The target is pyridoxamine 5'-phosphate oxidase from Prauserella marina, possibly just one domain of it.

Target sequence: MEQVDDRTALRLLSSVAYGRLAYSRHALPTIRPVNHLLDNGNILVYSRIDDGLDGAAGQIVAYEADSIGTAGELDWNVVVTGKAQLVGDDLAAAWFTKLLGIGAGPEPGTVLRISAELVAGYALPGEPG

Starting minibinder: MKNEKLKLKVFIFIFKNGKPSEILTYKVKSEKEGKKIAKEINKEYKKEGFSAEYQLFFLDETPYGDIIKLN

Backbone model:
């Protein structure tokens, strides 16, 4: 696999619906699978089920997505490292949660935005890039 | 005499397999400019199996126009 530029890596990340958020909870490393959306180069993450995602707020976190869950093969993977912040009211978060929870009652989860401060992407030769 | 340009945002909503994938936002000075940007982005993204729609908003994010699906 070859390293790709940040734009190509984020394009690959946006081609799948979810990944894995790594953060610290009570001084222990924690990994949570979550849904995501790219928002102008940053990453929104959301869980439909309250699993404590708000505990990642204020931390430097890692977010990973790859081709395995949809293709069954490791054709590419992307890790984004950056600060996670709780999202207040904004149109991107509202659009994201509305489309994931159409017709549902109150949403029990939390929306976080991860600043794409470091992007590391790898893909098989011939991937966009 | 000076013509004031309209100040808008275009939100481009991108989907993969019917699911939300990405939002891109640009400040634009007209509906025509917003449509042009959305069409250019759609042209590139559809090569990779994405679909797109867009909507124009005022800068305060109140709607200016309807959602427009792109071919």
């Amino acid at each position: 696999m070859e390293q790709v530029d940040d734009r190509t890596a984020l394009r690959l990340l946006s081609s799948v619906a979810y990944g894995r958020l790594a953060y610290s909870r009570h001084a222990l490393p924690t990994i949570r699978p979550v849904n995501h959306l790219l928002d102008n180069g940053n990453i929104l993450v959301y869980s439909r089920i309250d699993d404590g995602l708000d505990g990642a707020a204020g931390q430097i976190v890692a977010y990973e997505a790859d081709s395995i869950g949809t293709a069954g093969e490791l054709d590419w993977n992307v890790v984004v490292t950056g600060k996670a912040q709780l999202v207040g009211d904004d149109l991107a978060a509202a659009w994201f949660t509305k489309l994931l929870g159409i017709g549902a009652g109150p949403e029990p989860g939390t929306v976080l935005r991860i600043s794409a401060e470091l992007v590391a992407g790898y893909a098989l030769p011939g991937e966009p890039g | 005499m000076k013509n004031e340009k309209l100040k808008l945002k275009v939100f481009i909503f991108i989907f993969k397999n019917g699911k939300p994938s990405e939002i891109l936002t640009y400040k634009v000075k007209s509906e025509k400019e917003g449509k042009k940007i959305a069409k250019e982005i759609n042209k590139e993204y559809k090569k990779e199996g994405f679909s797109a729609e867009y909507q124009l908003f005022f800068l305060d994010e109140t709607p200016y126009g309807d959602i427009i699906k792109l071919n």

All structures and binding effects here were computed, not measured.

The first step put valine in place of the binder's Phe11 (strand 1) and phenylalanine in place of Ser21 (strand 2). Relative to the starting design, the initial reference, predicted binding deteriorated sharply, with no reliable pose. Phe11 had rested on the target's Leu91, while Ser21 had hydrogen-bonded to the backbone of target Ser14 and paired, backbone to backbone, with target Leu38. A bulky ring may not have fitted beside that pairing.

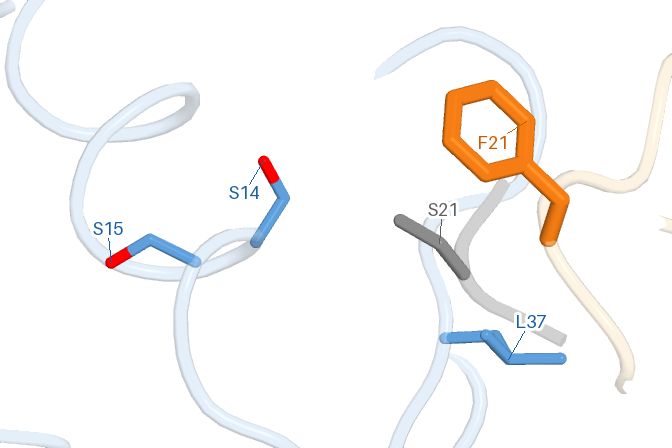
Phenylalanine in place of binder Ser21 near target Ser14, Ser15 and Leu37, with the old side chain gray, the new one orange and target residues blue. In every panel, a dashed line is a polar contact in that particular model; the discussion ignores those that don't recur across predictions.

In the model, aspartate in place of the binder's Lys16, isoleucine in place of Pro20 and lysine in place of Ile23 appeared to leave it far worse at binding. No convincing complex formed. Lys16 had been peripheral, but on strand 2, Pro20 had covered the target's Trp95 and Leu99, and Ile23 its Leu37, Ala92 and Trp95. Burying a charge among those nonpolar residues was plausibly costly.

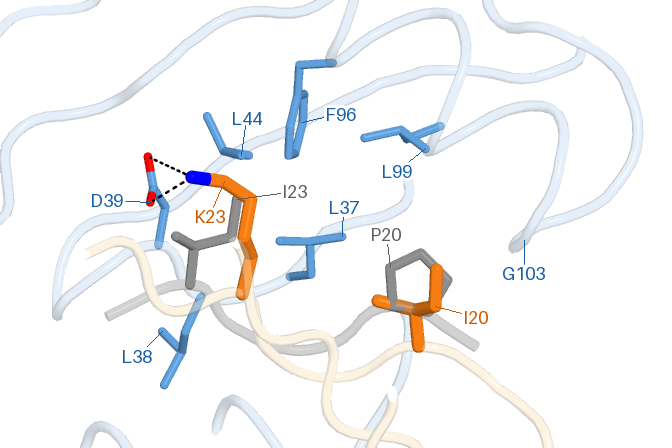
Lysine in place of binder Ile23 and isoleucine in place of Pro20, near target Leu37, Leu38, Phe96 and Leu99.

The variant with glutamate in place of the binder's Lys16 and glycine in place of Glu61 probably bound much less strongly. Position 16 stayed at the fringe, while loop residue 61, now without a side chain, hardly reached the target's Leu91. Binder Ser21 also lost its hydrogen bonds to target Ser14 and Leu38, and Thr25 lost one to target Asn40, suggesting that strand 2 had loosened.

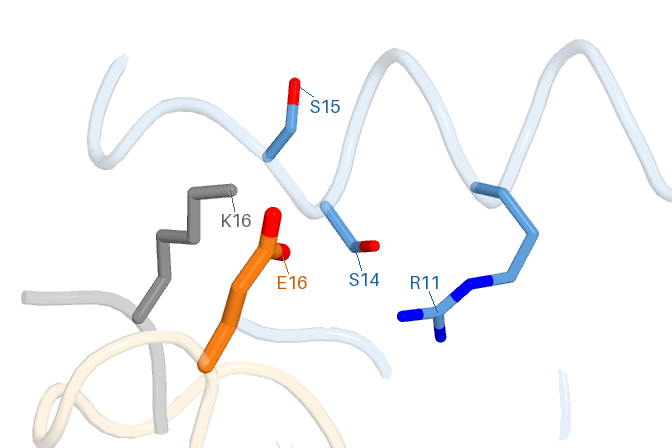
Glutamate in place of binder Lys16, near target Arg11, Ser14 and Ser15.

Next came leucine in place of the binder's Phe11, phenylalanine in place of Ile14 and leucine in place of Glu22; predicted binding deteriorated. The leucines kept the old contacts with the target's Leu91 and Leu38, and position 14 still only grazed its Trp95. The binder's loop residue Phe50 came off target Arg11 and Ser15, but the local contacts did not explain why.

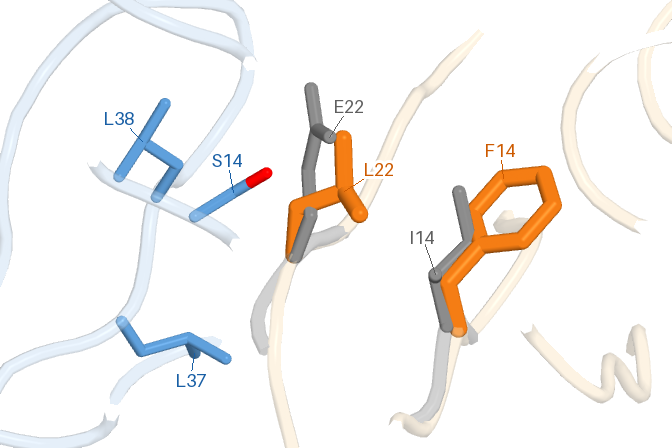
Leucine in place of binder Glu22 and phenylalanine in place of Ile14, near target Ser14, Leu37 and Leu38.

Alanine in place of the binder's Ser21 and histidine in place of Leu24, both on strand 2, appeared to leave the modelled binder better at binding. Ala21 traded serine's hydrogen bond for packing against the target's Ser14 and kept the backbone pairing with Leu38. Binder Glu22 now hydrogen-bonded to that serine, and Glu44 formed a salt bridge with target Arg11. His24, like the leucine, only brushed target Asn40. A small methyl group may have let the strand settle, though neither edit was tested alone. This pair was carried forward as the reference.

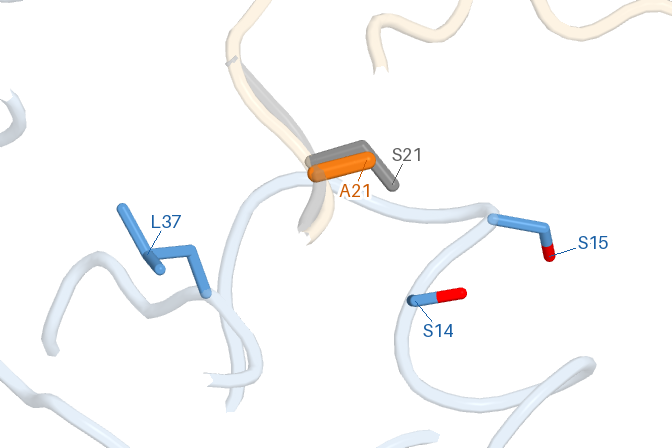
Alanine in place of binder Ser21, near target Ser14, Ser15 and Leu37.

With aspartate in place of the binder's Phe13, lysine in place of Phe50 and aspartate in place of Glu61, the variant probably bound far less strongly. It could not be placed reliably. Phe13, on strand 1, had lain against the target's Trp95, Phe50 against Arg11 and Ser15, and Glu61 against Leu91. A carboxylate facing tryptophan and a positive charge facing arginine were both plausible liabilities.

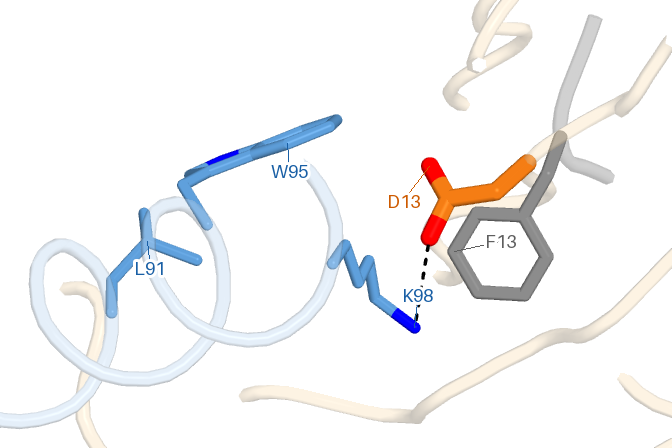
Aspartate in place of binder Phe13, near target Leu91, Trp95 and Lys98.

The following step put leucine in place of both Phe11 and Phe13 on the binder's strand 1, and predicted binding improved. Leu11 reached the target's Trp95 as well as Leu91, Leu13 stayed on Trp95, and binder Phe57 joined them there. Binder Phe15 and Pro20 left that tryptophan, and Phe15 also left target Leu99. Smaller, still hydrophobic side chains may have fitted better around the large indole ring. Both leucines entered the reference.

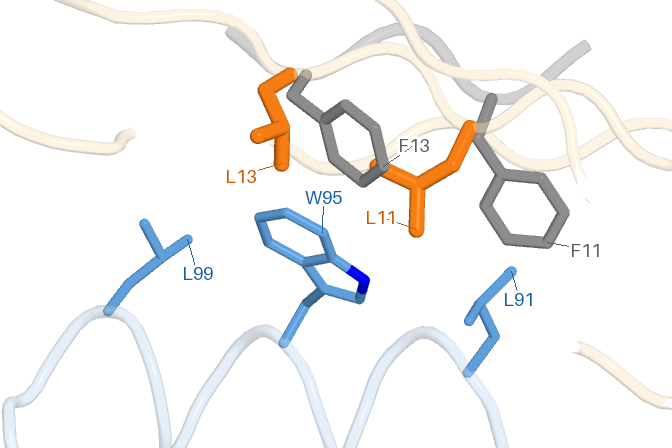
Leucines in place of binder Phe11 and Phe13, near target Leu91, Trp95 and Leu99.

In the model, tryptophan in place of the binder's Glu22 and alanine in place of Tyr45 appeared to make it much worse at binding, leaving no dependable pose. Glu22 had hydrogen-bonded to the target's Ser14 and lain against Leu38, while Tyr45, on the binder's helix, had packed against target Arg11. Either swapping a hydrogen-bond acceptor for a bulky ring or stripping away the tyrosine could have been responsible.

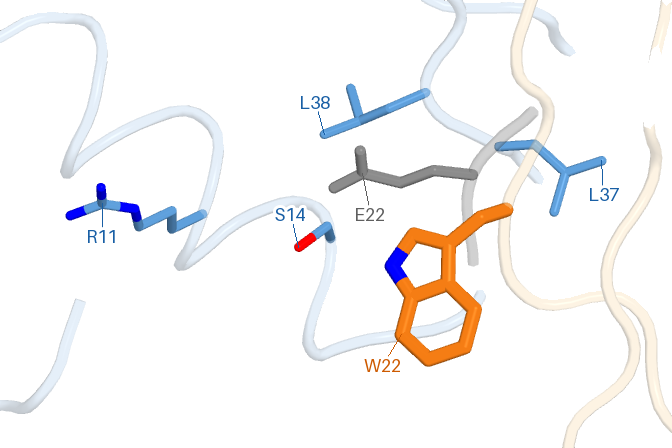
Tryptophan in place of binder Glu22, near target Arg11, Ser14, Leu37 and Leu38.

A variant carrying glutamine in place of the binder's Leu13, serine in place of Gln55 and leucine in place of Phe57 probably bound much less strongly. Gln13 no longer packed on the target's Trp95. On strand 3, Ser55 lost a marginal contact, and Leu57 held neither target Leu91 nor Trp95. Binder Leu11 and Glu61 also left Leu91, so the loss likely reflected poorer hydrophobic cover of this target helix.

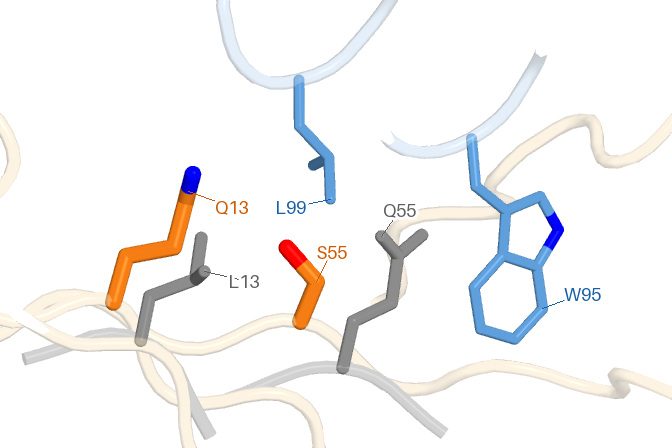
Glutamine in place of binder Leu13 and serine in place of Gln55, near target Trp95 and Leu99.

For tyrosine in place of the binder's His24 and histidine in place of Phe57, predicted binding deteriorated greatly. Tyr24 gained packing on the target's Asn40, and binder Glu22 a salt bridge with target Arg11. However, His57 made no lasting contact, and binder Glu61 again left target Leu91. Together with the preceding step, this suggested that position 57 needed a large nonpolar ring.

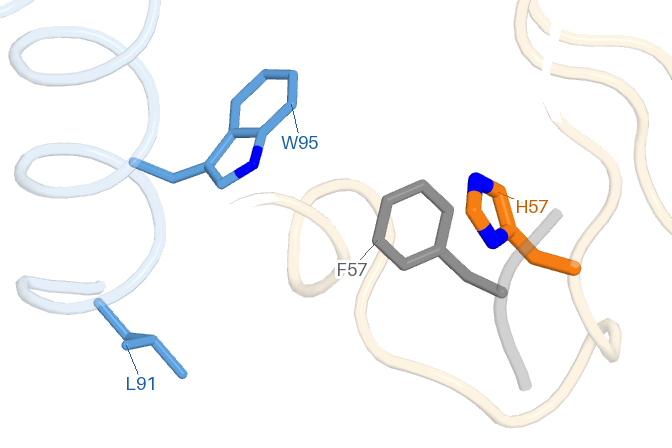
Histidine in place of binder Phe57, near target Leu91 and Trp95.

Tyrosine in place of the binder's Glu48, asparagine in place of Glu61 and methionine in place of Ile67 appeared, in the model, to leave it better at binding. Tyr48, on the helix, gave up the salt bridge with the target's Arg11 but still packed against it and Gly129, while binder Tyr45 lost its Arg11 contact. In the loops, Asn61 stayed on target Leu91 without glutamate's hydrogen bond to its backbone, and Met67 settled on target Trp95, which isoleucine had only skimmed.

Binder Phe15, Pro20 and Ile23 also gained contacts with target Leu99, Leu37 and Phe96, respectively. Broader nonpolar packing may have outweighed the lost polar bonds. All three edits joined the reference.

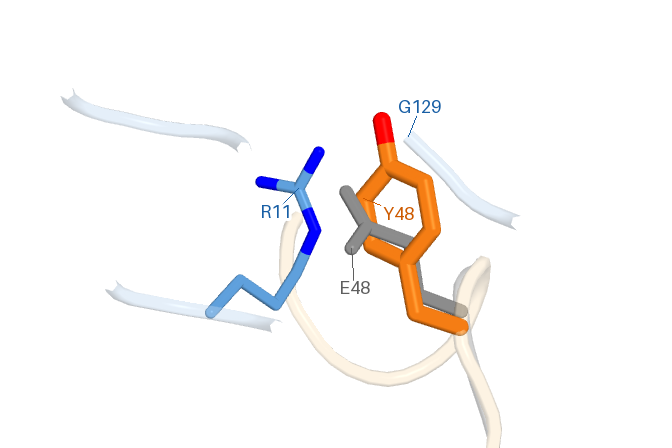
Tyrosine in place of binder Glu48, near target Arg11 and Gly129.

The variant with lysine in place of the binder's Leu13 and serine in place of Ala21 probably bound far less strongly. Lys13 kept the target's Trp95 but lost Leu99, while Ser21 made the same contacts as alanine. Binder Leu11 came off Trp95, and Phe15 and Pro20 shifted onto it from target Leu99 and Leu37. As with aspartate and glutamine, a polar group at position 13 may have disturbed the hydrophobic patch.

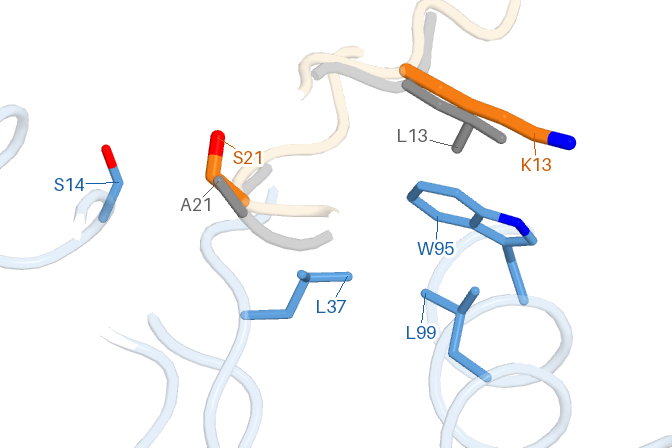
Serine in place of binder Ala21 and lysine in place of Leu13, near target Ser14, Leu37, Trp95 and Leu99.

Another step put threonine in place of the binder's His24 and leucine in place of Met67; predicted binding deteriorated steeply. Thr24 packed on the target's Asn40, but neighbouring Glu22 lost both its hydrogen bond and its packing with target Ser14. Leu67 scarcely reached target Trp95. As with tyrosine, closer contact between position 24 and Asn40 was no guarantee of a gain.

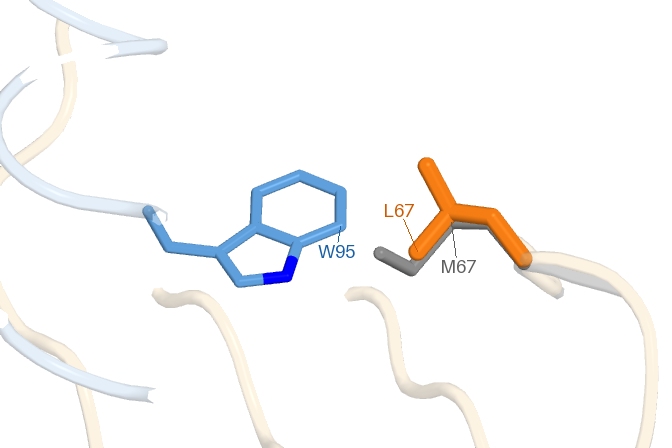
Leucine in place of binder Met67, near target Trp95.

In the model, glutamine in place of the binder's Glu44, tyrosine in place of Phe50 and leucine in place of Met67 appeared to leave it no better or worse at binding. Gln44 lost the salt bridge that glutamate by then made with the target's Arg7, and Leu67 left target Trp95. Tyr50 stayed on target Arg11 and added hydrogen bonds to its backbone and to Ser14, perhaps offsetting those losses. Leu67 being tolerated here cast suspicion on Thr24 in the previous step. The reference stayed unchanged.

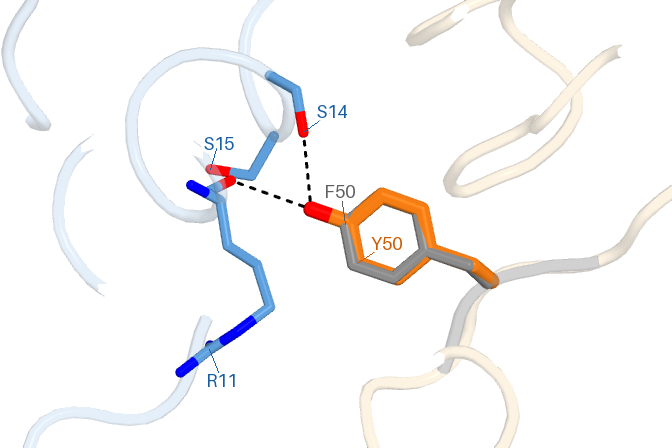
Tyrosine in place of binder Phe50, near target Arg11, Ser14 and Ser15.

With valine in place of the binder's Ile23 and proline in place of Phe57, the variant probably bound much less strongly. Ile23 had touched the target's Leu37, Ala92, Trp95, Phe96 and Leu99. Valine, one carbon smaller, kept the backbone bonds to target Leu38 and Asn40 but packed only on Trp95. Pro57 lost target Leu91 and Trp95 and, lacking a backbone NH, may also have distorted strand 3.

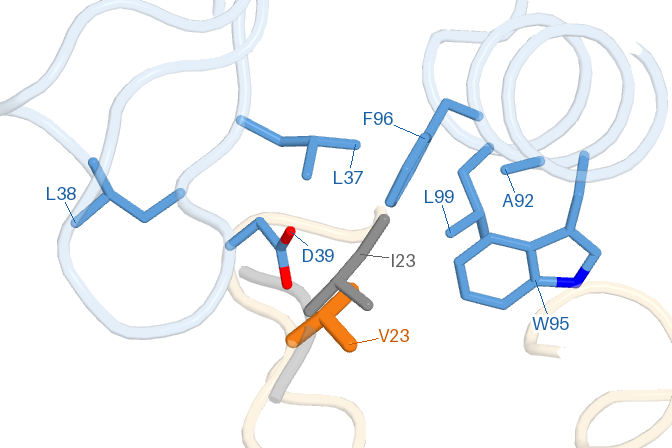
Valine in place of binder Ile23, near target Leu37, Ala92, Trp95, Phe96 and Leu99.

For phenylalanine in place of the binder's Pro20 and serine in place of Ala21, predicted binding deteriorated heavily. Both residues kept their predecessors' contacts, with Phe20 on the target's Leu37 and Leu99. Yet binder Phe15 lost target Leu99 and Ile23 lost target Phe96. The larger ring may have displaced its neighbours, although Ser21 had also featured in an earlier large drop.

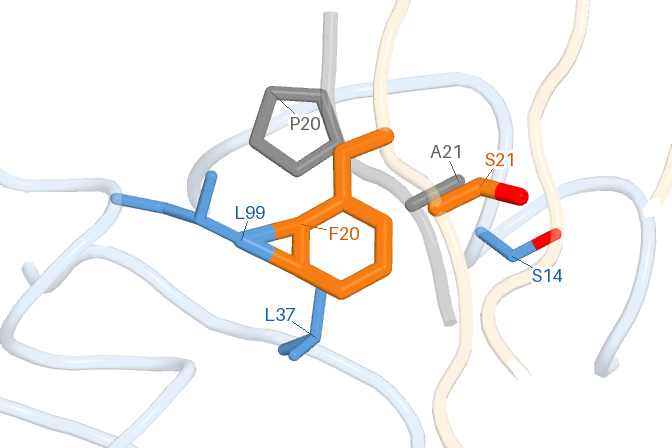
Serine in place of binder Ala21 and phenylalanine in place of Pro20, near target Ser14, Leu37 and Leu99.

Valine in place of both Ala21 and Tyr48 appeared to leave the modelled binder far worse at binding. Val21 retained alanine's contacts, but Val48 hardly reached the target's Arg11 and Gly129. Binder Phe15 and Pro20 also slipped off target Leu99 and Leu37. Valine may have been too short at position 48, too bulky at 21, or both.

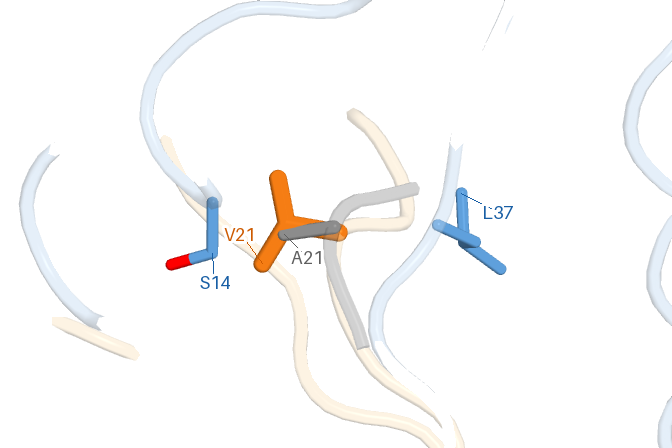
Valine in place of binder Ala21, near target Ser14 and Leu37.

The variant with lysine in place of the binder's Pro20, aspartate in place of Glu22 and glutamine in place of Glu44 probably bound far less strongly. It yielded no trustworthy pose. Gln44 had been tolerated before, which pointed to strand 2. Lysine brought a charge to where proline had met the target's Leu37 and Leu99, and the shorter aspartate may have failed to reach target Ser14.

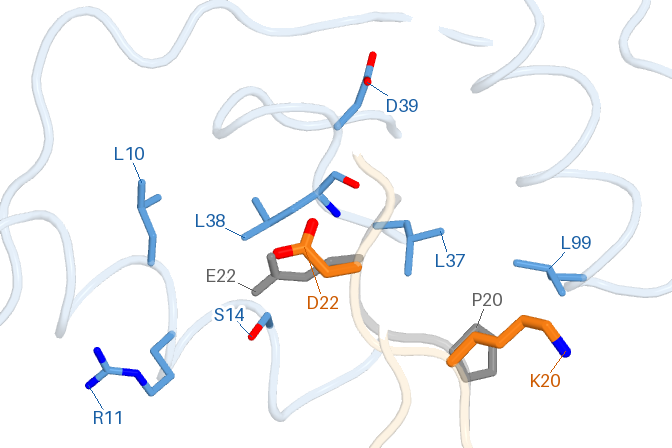
Aspartate in place of binder Glu22 and lysine in place of Pro20, near target Ser14, Leu37, Leu38 and Leu99.

The best design overall carried Leu11, Leu13, Ala21, His24, Tyr48, Asn61 and Met67. It was predicted to bind far better than the start, with a confidently modelled interface.

Final sequence: MKNEKLKLKVLILIFKNGKPAEIHTYKVKSEKEGKKIAKEINKEYKKYGFSAEYQLFFLDNTPYGDMIKLN

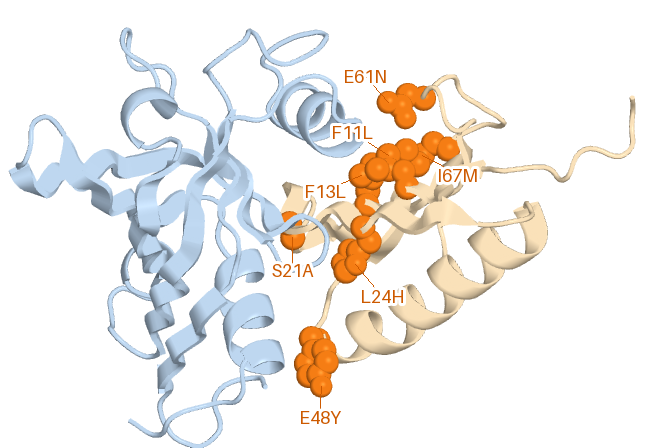
The final complex, with the target pale blue, the binder pale orange and side chains that differ from the start as orange spheres.

Although edits always came in groups, the predictions favored a consistent arrangement. Binder strand 2 paired with the target's backbone at Leu38 and Asn40, with Pro20 on target Leu37 and Leu99, a small Ala21 and a hydrogen-bonding Glu22 at target Ser14, and Ile23 filling the hydrophobic pocket. The target's Leu91, Trp95 and Leu99 were best covered by nonpolar side chains, namely leucines at binder positions 11 and 13 and phenylalanines at 15 and 57, with Asn61 and Met67 at the rim. Target Arg11 suited aromatic rings at binder positions 48 and 50, whereas the salt bridge from binder Glu44 seemed replaceable.

The predictions argued against polar or charged side chains at binder positions 13, 20 and 23, anything larger than alanine at 21, and shortening Ile23 or Tyr48. They also favored leaving Glu22, His24 and Phe57 alone.